# Designing a minibinder against a Campylobacterota YlxR domain-containing protein

The surface covered on this YlxR domain-containing protein from Campylobacterota comprised its N-terminal loop and a neighbouring patch of strands and loops, mixing hydrophobic side chains with several arginines. An 80-residue minibinder lay across it using helix 2, helix 3 and the loop between them.

Target: MCIICRSRHPQKSLIRLKQNGKEVIAFNGMGRSFYLCRNCVNDKKKLKGLAKRFKQDLEQLARLLGTLA

Starting binder: SLELRRRRKELIAMSSSVEKIVNAKIAQAKKDGDAGKLEMYQDDKGKVDNIGPFLDDPEMFDAKVADIIVEELNEILAQL

Folding the sequences together gives this model.
């Protein structure tokens, strides 16, 4: 389930992330994970809201998500 | 509503129980060297971890989200 749109998506289509302290990173096999759908990742307004939620720079978050898409 | 709050409490308890079982299955798959089962149970762990924010934040939780959580937890249990 995508944590932004709160809707179910095919599991293989979801981007898997984790919070590493104050930073959002790609899931590295350890720790608590969460999922985003590709539609929410490509939605500029939703991405801005996510960056605010994690207190992370929007450009840094966008670069991370661009390398995972 | 009172019914939604009751469902949330039940799903917190169910999610916690499922998490314990999944963690035990991961530990056993590592012991057995079963890479296929380990991958499957680690994916299940990811789904259980993702449920937490929906249960912890009242703005994230509604009847639709509750139905999805039930579906996901039942699918995990069927694999165990």
């Amino acid at each position: 389930m995508c944590i932004i749109c709160r809707s179910r998506h095919p599991q293989k289509s979801l981007i898997r992330l984790k919070q590493n302290g104050k930073e959002v990173i790609a899931f590295n096999g350890m720790g608590r994970s969460f999922y985003l759908c590709r539609n929410c990742v490509n939605d500029k307004k939703k991405l801005k809201g996510l960056a605010k939620r994690f207190k992370q720079d929007l450009e840094q978050l966008a670069r991370l998500l661009g390398t995972l898409a | 509503s009172l019914e939604l709050r009751r469902r949330r409490k039940e799903l917190i308890a169910m999610s916690s129980s499922v998490e314990k079982i999944v963690n035990a299955k991961i530990a056993q798959a590592k012991k057995d060297g079963d890479a296929g089962k380990l991958e499957m149970y680690q994916d299940d762990k990811g789904k259980v971890d993702n449920i937490g924010p929906f249960l912890d934040d009242p703005e994230m939780f509604d009847a639709k989200v509750a139905d999805i959580i039930v579906e996901e937890l039942n699918e995990i249990l069927a694999q165990l």

All structures were computed, and so was every verdict on whether a change helped, hurt or preserved binding. Each trial was built on, and compared with, the best design so far, called the incumbent.

## Around the target's N-terminus

Per the prediction, F54→Y in helix 2 appeared to compromise binding severely. The binder's phenylalanine had rested against target M1, I3 and R6, whereas the variant had no reliable docked structure. The added hydroxyl may have been hard to accommodate in that largely nonpolar spot.

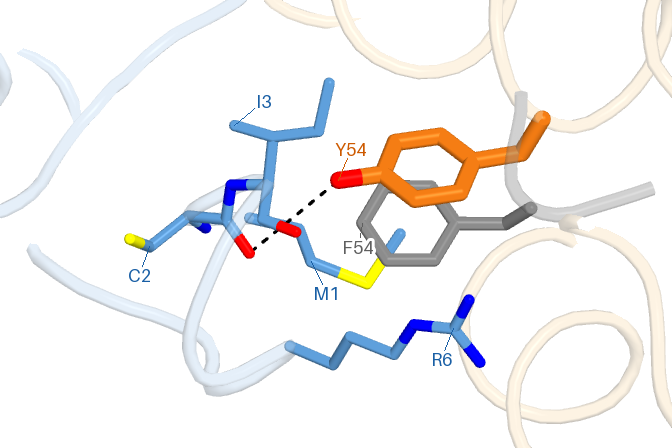
Binder F54→Y beside target M1, C2, I3 and R6, with the old side chain gray, the new one orange and target residues blue. In every panel, a dashed line is a polar contact in that particular model; only those that persist from model to model count as bonds in the text.

The I68→L variant, changed in helix 3, was predicted to lose much of its affinity. Leucine still met target M1 and R8, but binder K64 lost its hydrogen bond to target S7, and binder V65 and E72 let go of target M1. Moving the side chain's branch point may have unsettled the helix's fit.

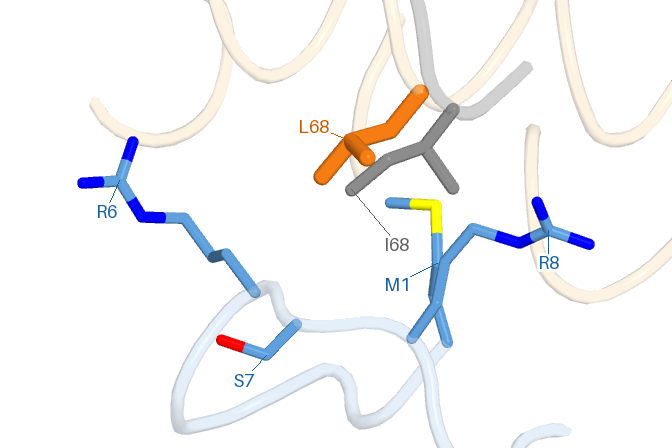
Binder I68→L with target M1, R6, S7 and R8.

The bottom line on E72→Q, also in helix 3, was poorer predicted binding. Glutamate had hydrogen-bonded to the backbone of target M1, while glutamine only grazed target R8, and helix 2's contacts shifted too. A negative charge probably suited this basic end of the target better than a neutral amide.

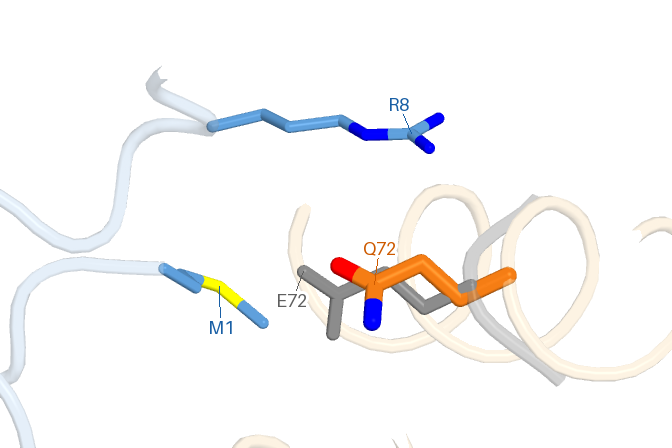
Binder E72→Q with target M1 and R8.

## The strands and flanking loops

With Q42→F in helix 2 and K64→R in helix 3, the modelled complex weakened sharply. Binder Q42 had made a backbone hydrogen bond to target R16, and binder K64 a hydrogen bond to target S7. The variant could not be placed with confidence, and this trial could not apportion the blame.

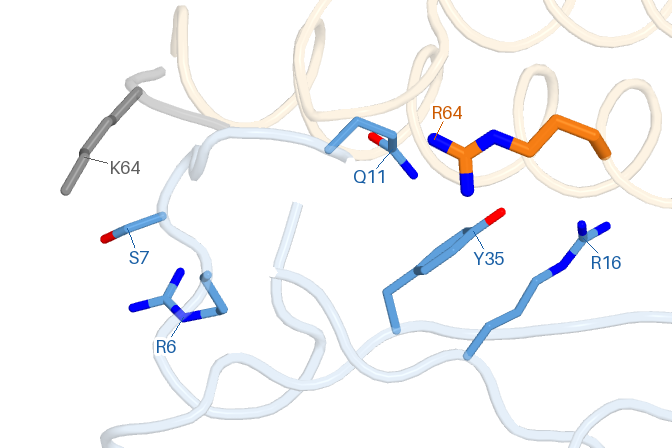
Binder K64→R, with the variant laid onto the earlier design's pose, and target R6, S7, Q11, R16 and Y35.

The D43→I variant, changed in helix 2, was computed to bind about as strongly as the incumbent. It traded a salt bridge with target R16 for glancing contact with target Q11 and Y35. That bridge was apparently dispensable, as ion pairs often are when water competes for both partners. The starting design stayed in place.

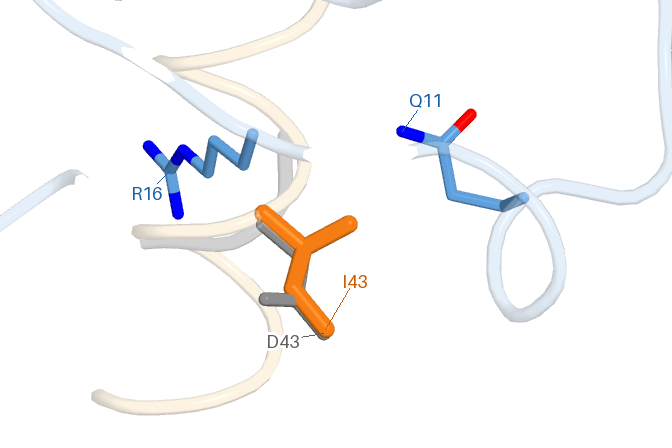
Binder D43→I with target Q11 and R16.

Together, Q42→M in helix 2 and I69→M in helix 3 appeared to cut predicted binding drastically. Binder M42 kept the backbone hydrogen bond to target R16, and M69 skimmed target M1 as isoleucine had. These local contacts did not explain the drop, though binder K64 and E72 lost their hydrogen bonds to target S7 and M1.

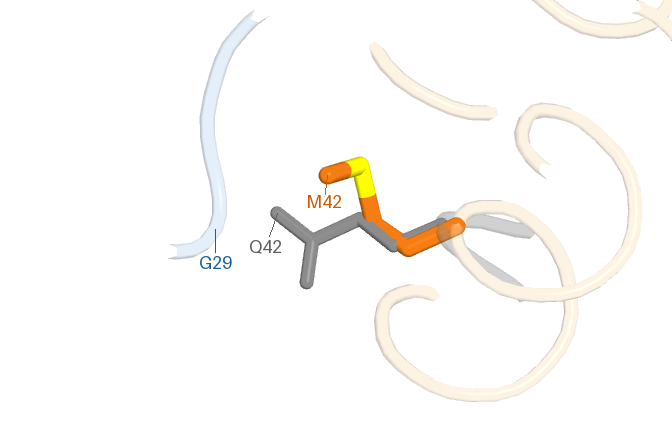
Binder Q42→M with target G29.

## The hydrophobic patch and its rim

The F54→I variant was expected to keep roughly the incumbent's affinity. Isoleucine held on to target M1 and I3 without reaching R6, while binder K64 lost target S7 and binder V65 lost target M1. Set beside the tyrosine result, this suggested that nonpolar character mattered more here than an aromatic ring. The change was not kept.

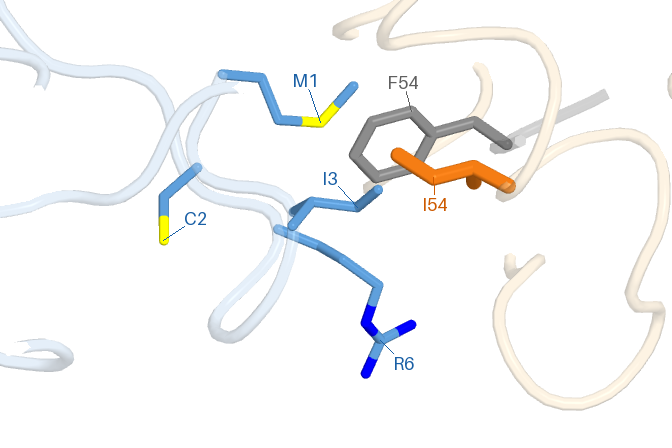
Binder F54→I with target M1, C2, I3 and R6.

For P53→Y in helix 2, the verdict was improved predicted binding. Proline had touched only target I3. Tyrosine lay against target I3, R32, F34 and F54 and hydrogen-bonded to target Q19. Nearby, binder D49 settled against target S33, while binder G52 gained a backbone hydrogen bond, and D56 a salt bridge, to target R32.

The ring plausibly covered hydrophobic surface beyond proline's reach, with a polar partner available for its hydroxyl. Removing a proline may also have relaxed the helix. This variant became the incumbent.

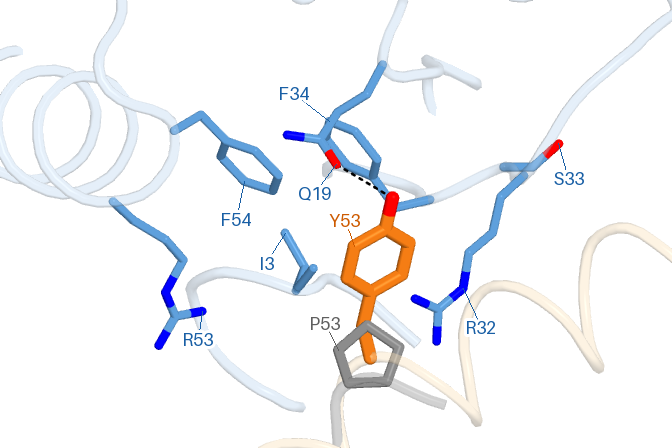
Binder P53→Y with target I3, Q19, R32, S33, F34, R53 and F54.

With K64→R alone, the modelled complex held about as well as before. Arginine kept the hydrogen bond to target S7 and added one to the backbone of target R6, but brought its charge close to that arginine's, perhaps cancelling the gain. It was not carried forward. The result cast suspicion on Q42→F in the earlier pair, although the background now differed.

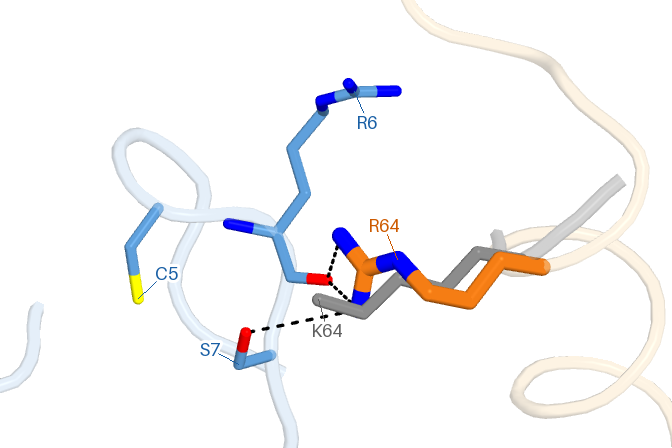
Binder K64→R with target C5, R6 and S7.

## The target's basic loop and adjoining strands

The variant combining E72→N and E75→S in helix 3 was computed to bind less strongly than the incumbent. The glutamates had supplied a hydrogen bond to target M1's backbone and a salt bridge to target R8. Neither shorter, uncharged replacement held a lasting contact, and a new backbone hydrogen bond from binder D43 to target Q11 evidently did not compensate.

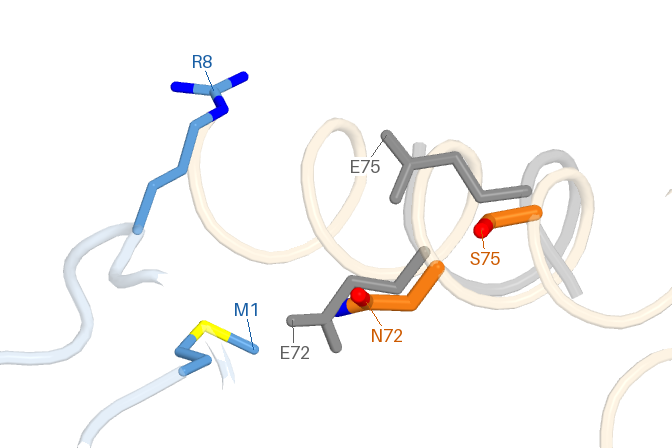
Binder E72→N and E75→S with target M1 and R8.

In the prediction, K47→D in helix 2 plus E75→K in helix 3 appeared to damage binding badly. Binder D47 hydrogen-bonded to target Q11, where lysine had simply packed, but K75 put a positive charge beside target R8 in place of a salt bridge. Binder E39 also gained a bridge to target K12, while binder D43 lost its own to target R16. Repulsion at position 75 was a plausible cause, though it was not tested alone.

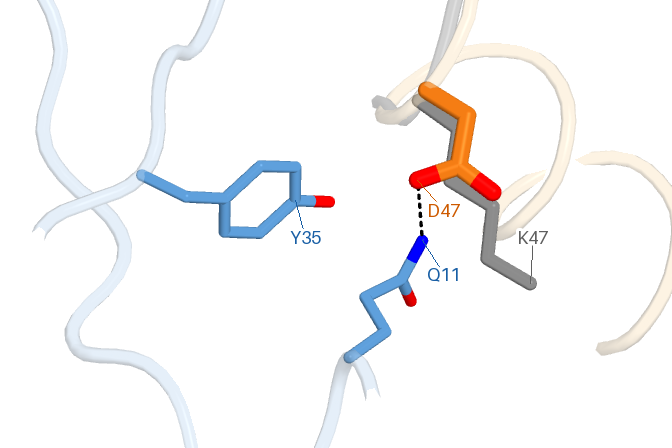
Binder K47→D with target Q11 and Y35.

The I68→L variant, now built on the Y53 design, was predicted to lose affinity. Leucine kept target M1 but no longer reached R8. Further off, binder Q42 and D43 released target R16, and binder M60 stopped packing against target R6. Both backgrounds thus preferred isoleucine, presumably for its shape, since the two residues are equal in size.

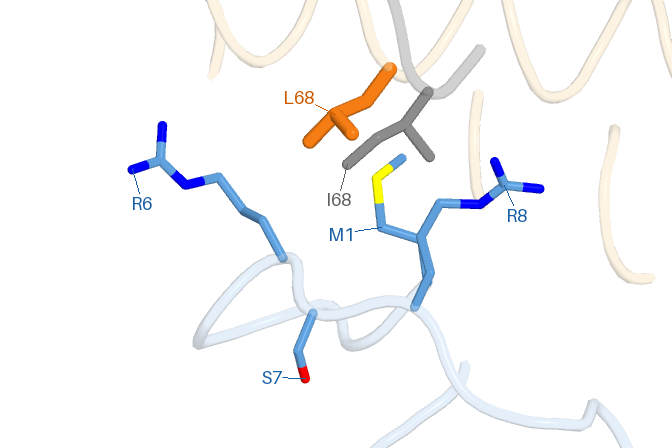
Binder I68→L with target M1, R6, S7 and R8.

The upshot of D43→E with G46→V, both in helix 2, was poorer predicted binding. Glutamate merely brushed target R16 and Y35, losing aspartate's salt bridge. Valine pressed against target F27, S33 and Y35, where glycine had made little contact, yet binder Q42, K47 and Y53 lost contacts with target R16, Q11 and I3 respectively. Since the bridge had been expendable earlier, valine wedging the helix away seemed the likelier cause.

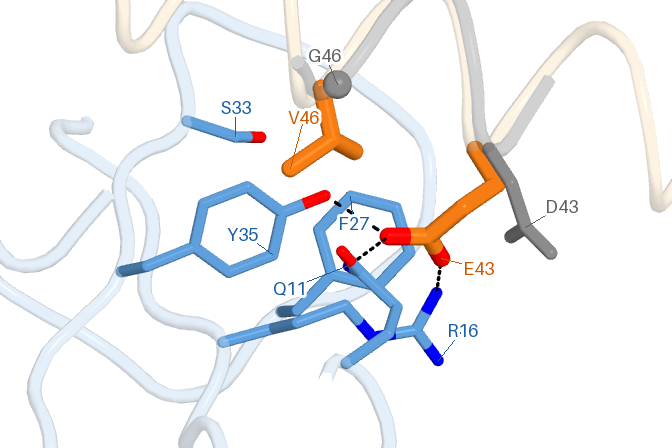
Binder G46→V and D43→E with target Q11, R16, F27, S33 and Y35.

## From the centre of the site to the binder's loop and helix 3

With N50→I and F54→W in helix 2, the modelled complex weakened greatly, and no trustworthy arrangement emerged. Binder N50 had hydrogen-bonded to the backbones of target M1, S33 and Y35 and nestled against F34 and Y35. Isoleucine has no side-chain amide for such bonding, and tryptophan may have crowded target M1, I3 and R6. Either could have been responsible.

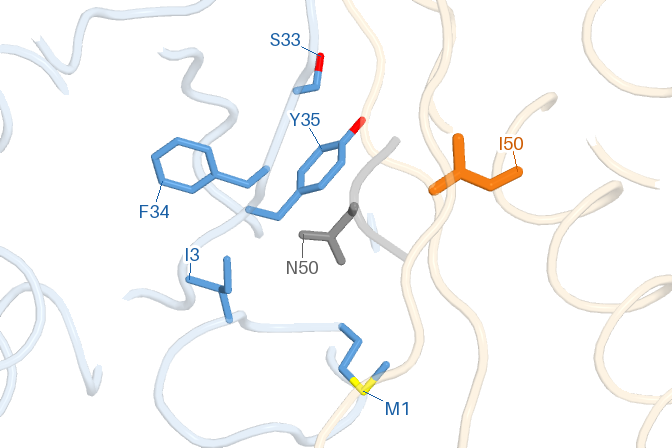
Binder N50→I, with the variant laid onto the earlier design's pose, and target M1, I3, S33, F34 and Y35.

Assessed on its own, the E72→N variant was computed to bind less strongly than the incumbent. Asparagine gave up the hydrogen bond to target M1's backbone and scarcely reached target R8. This change could therefore have accounted for the earlier loss alongside E75→S. As with glutamine, the missing charge was a likely reason.

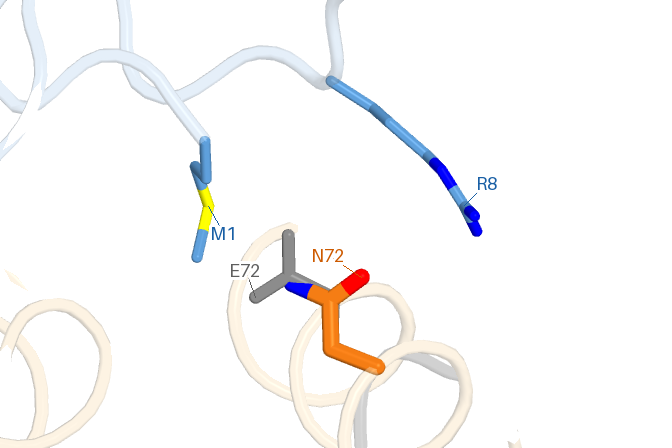
Binder E72→N with target M1 and R8.

Per the calculation, D44→H in helix 2 with M60→L in the loop appeared to boost binding. Neither residue at position 44 had a persistent target contact. Methionine had packed against target I3, R6 and R53, while leucine kept I3 and R53 and made a backbone hydrogen bond to R6. Binder D57 gained a salt bridge with target R53 and binder D43 a backbone hydrogen bond to target Q11, although binder K47 came near the like charge of target R8.

The less flexible leucine may have seated the loop better, but an indirect effect of histidine could not be excluded. Both changes entered the incumbent.

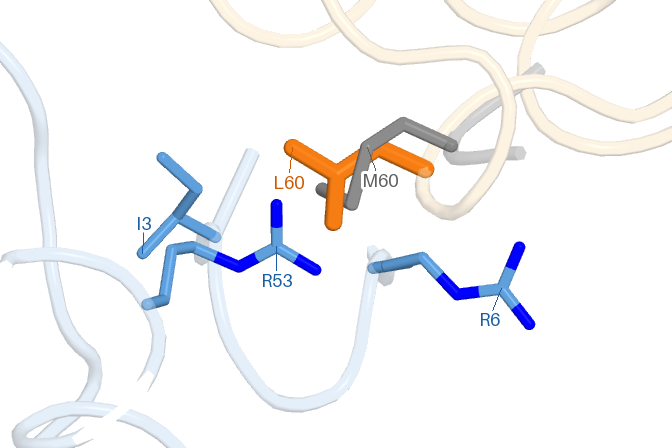
Binder M60→L with target I3, R6 and R53.

The variant with I69→V and E75→T in helix 3 was expected to lose affinity. Valine, like isoleucine, only skimmed target M1, but threonine dropped the salt bridge to target R8. Binder Y53 and E72 also lost their hydrogen bonds to target Q19 and M1. The lost charge was a reasonable suspect, though neither change was isolated.

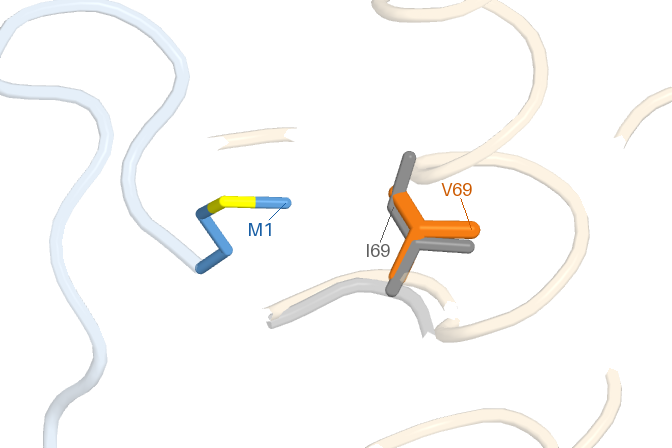
Binder I69→V with target M1.

## What the target wants from a binder

The best design carried D44→H, P53→Y and M60→L. It had a confidently modelled interface and was predicted to bind far better than the start.

Final binder: SLELRRRRKELIAMSSSVEKIVNAKIAQAKKDGDAGKLEMYQDHKGKVDNIGYFLDDPELFDAKVADIIVEELNEILAQL

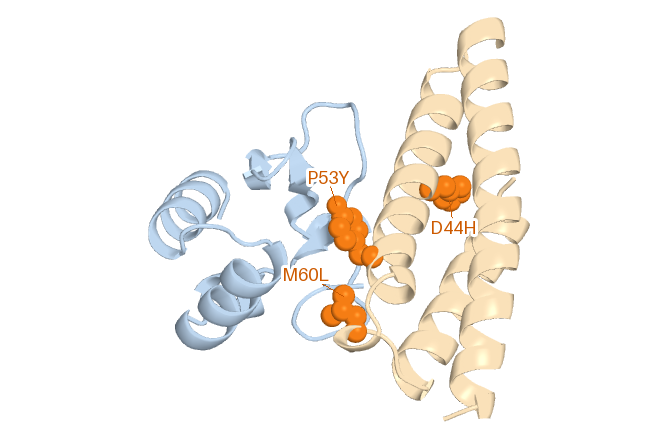
The whole final complex, with the target pale blue, the binder pale orange and side chains differing from the start as orange spheres.

The predictions favored hydrophobic cover for target M1 and I3: phenylalanine or isoleucine at binder position 54, isoleucine at 68, and leucine at 60, the last tested only alongside H44. Tyrosine at 53 gave the clearest single gain, extending that cover to target F34 and F54 while hydrogen-bonding to target Q19. Binder N50 tied into the target's backbone and looked worth keeping, although it was never changed alone.

Around that centre, the models favored acidic side chains facing the target's arginines. The evidence was firmest for binder E72, near target M1 and R8, and came only from paired changes for E75. Binder D56, D57, D62 and E71 formed salt bridges that went untested. Position 43 tolerated isoleucine, and 64 accepted lysine or arginine.

The predictions argued against tyrosine at 54, leucine at 68 and neutral amides at 72. More tentatively, since these came in pairs, they disfavored large hydrophobic residues at 42, added bulk at 46, tryptophan at 54 and a positive charge at 75.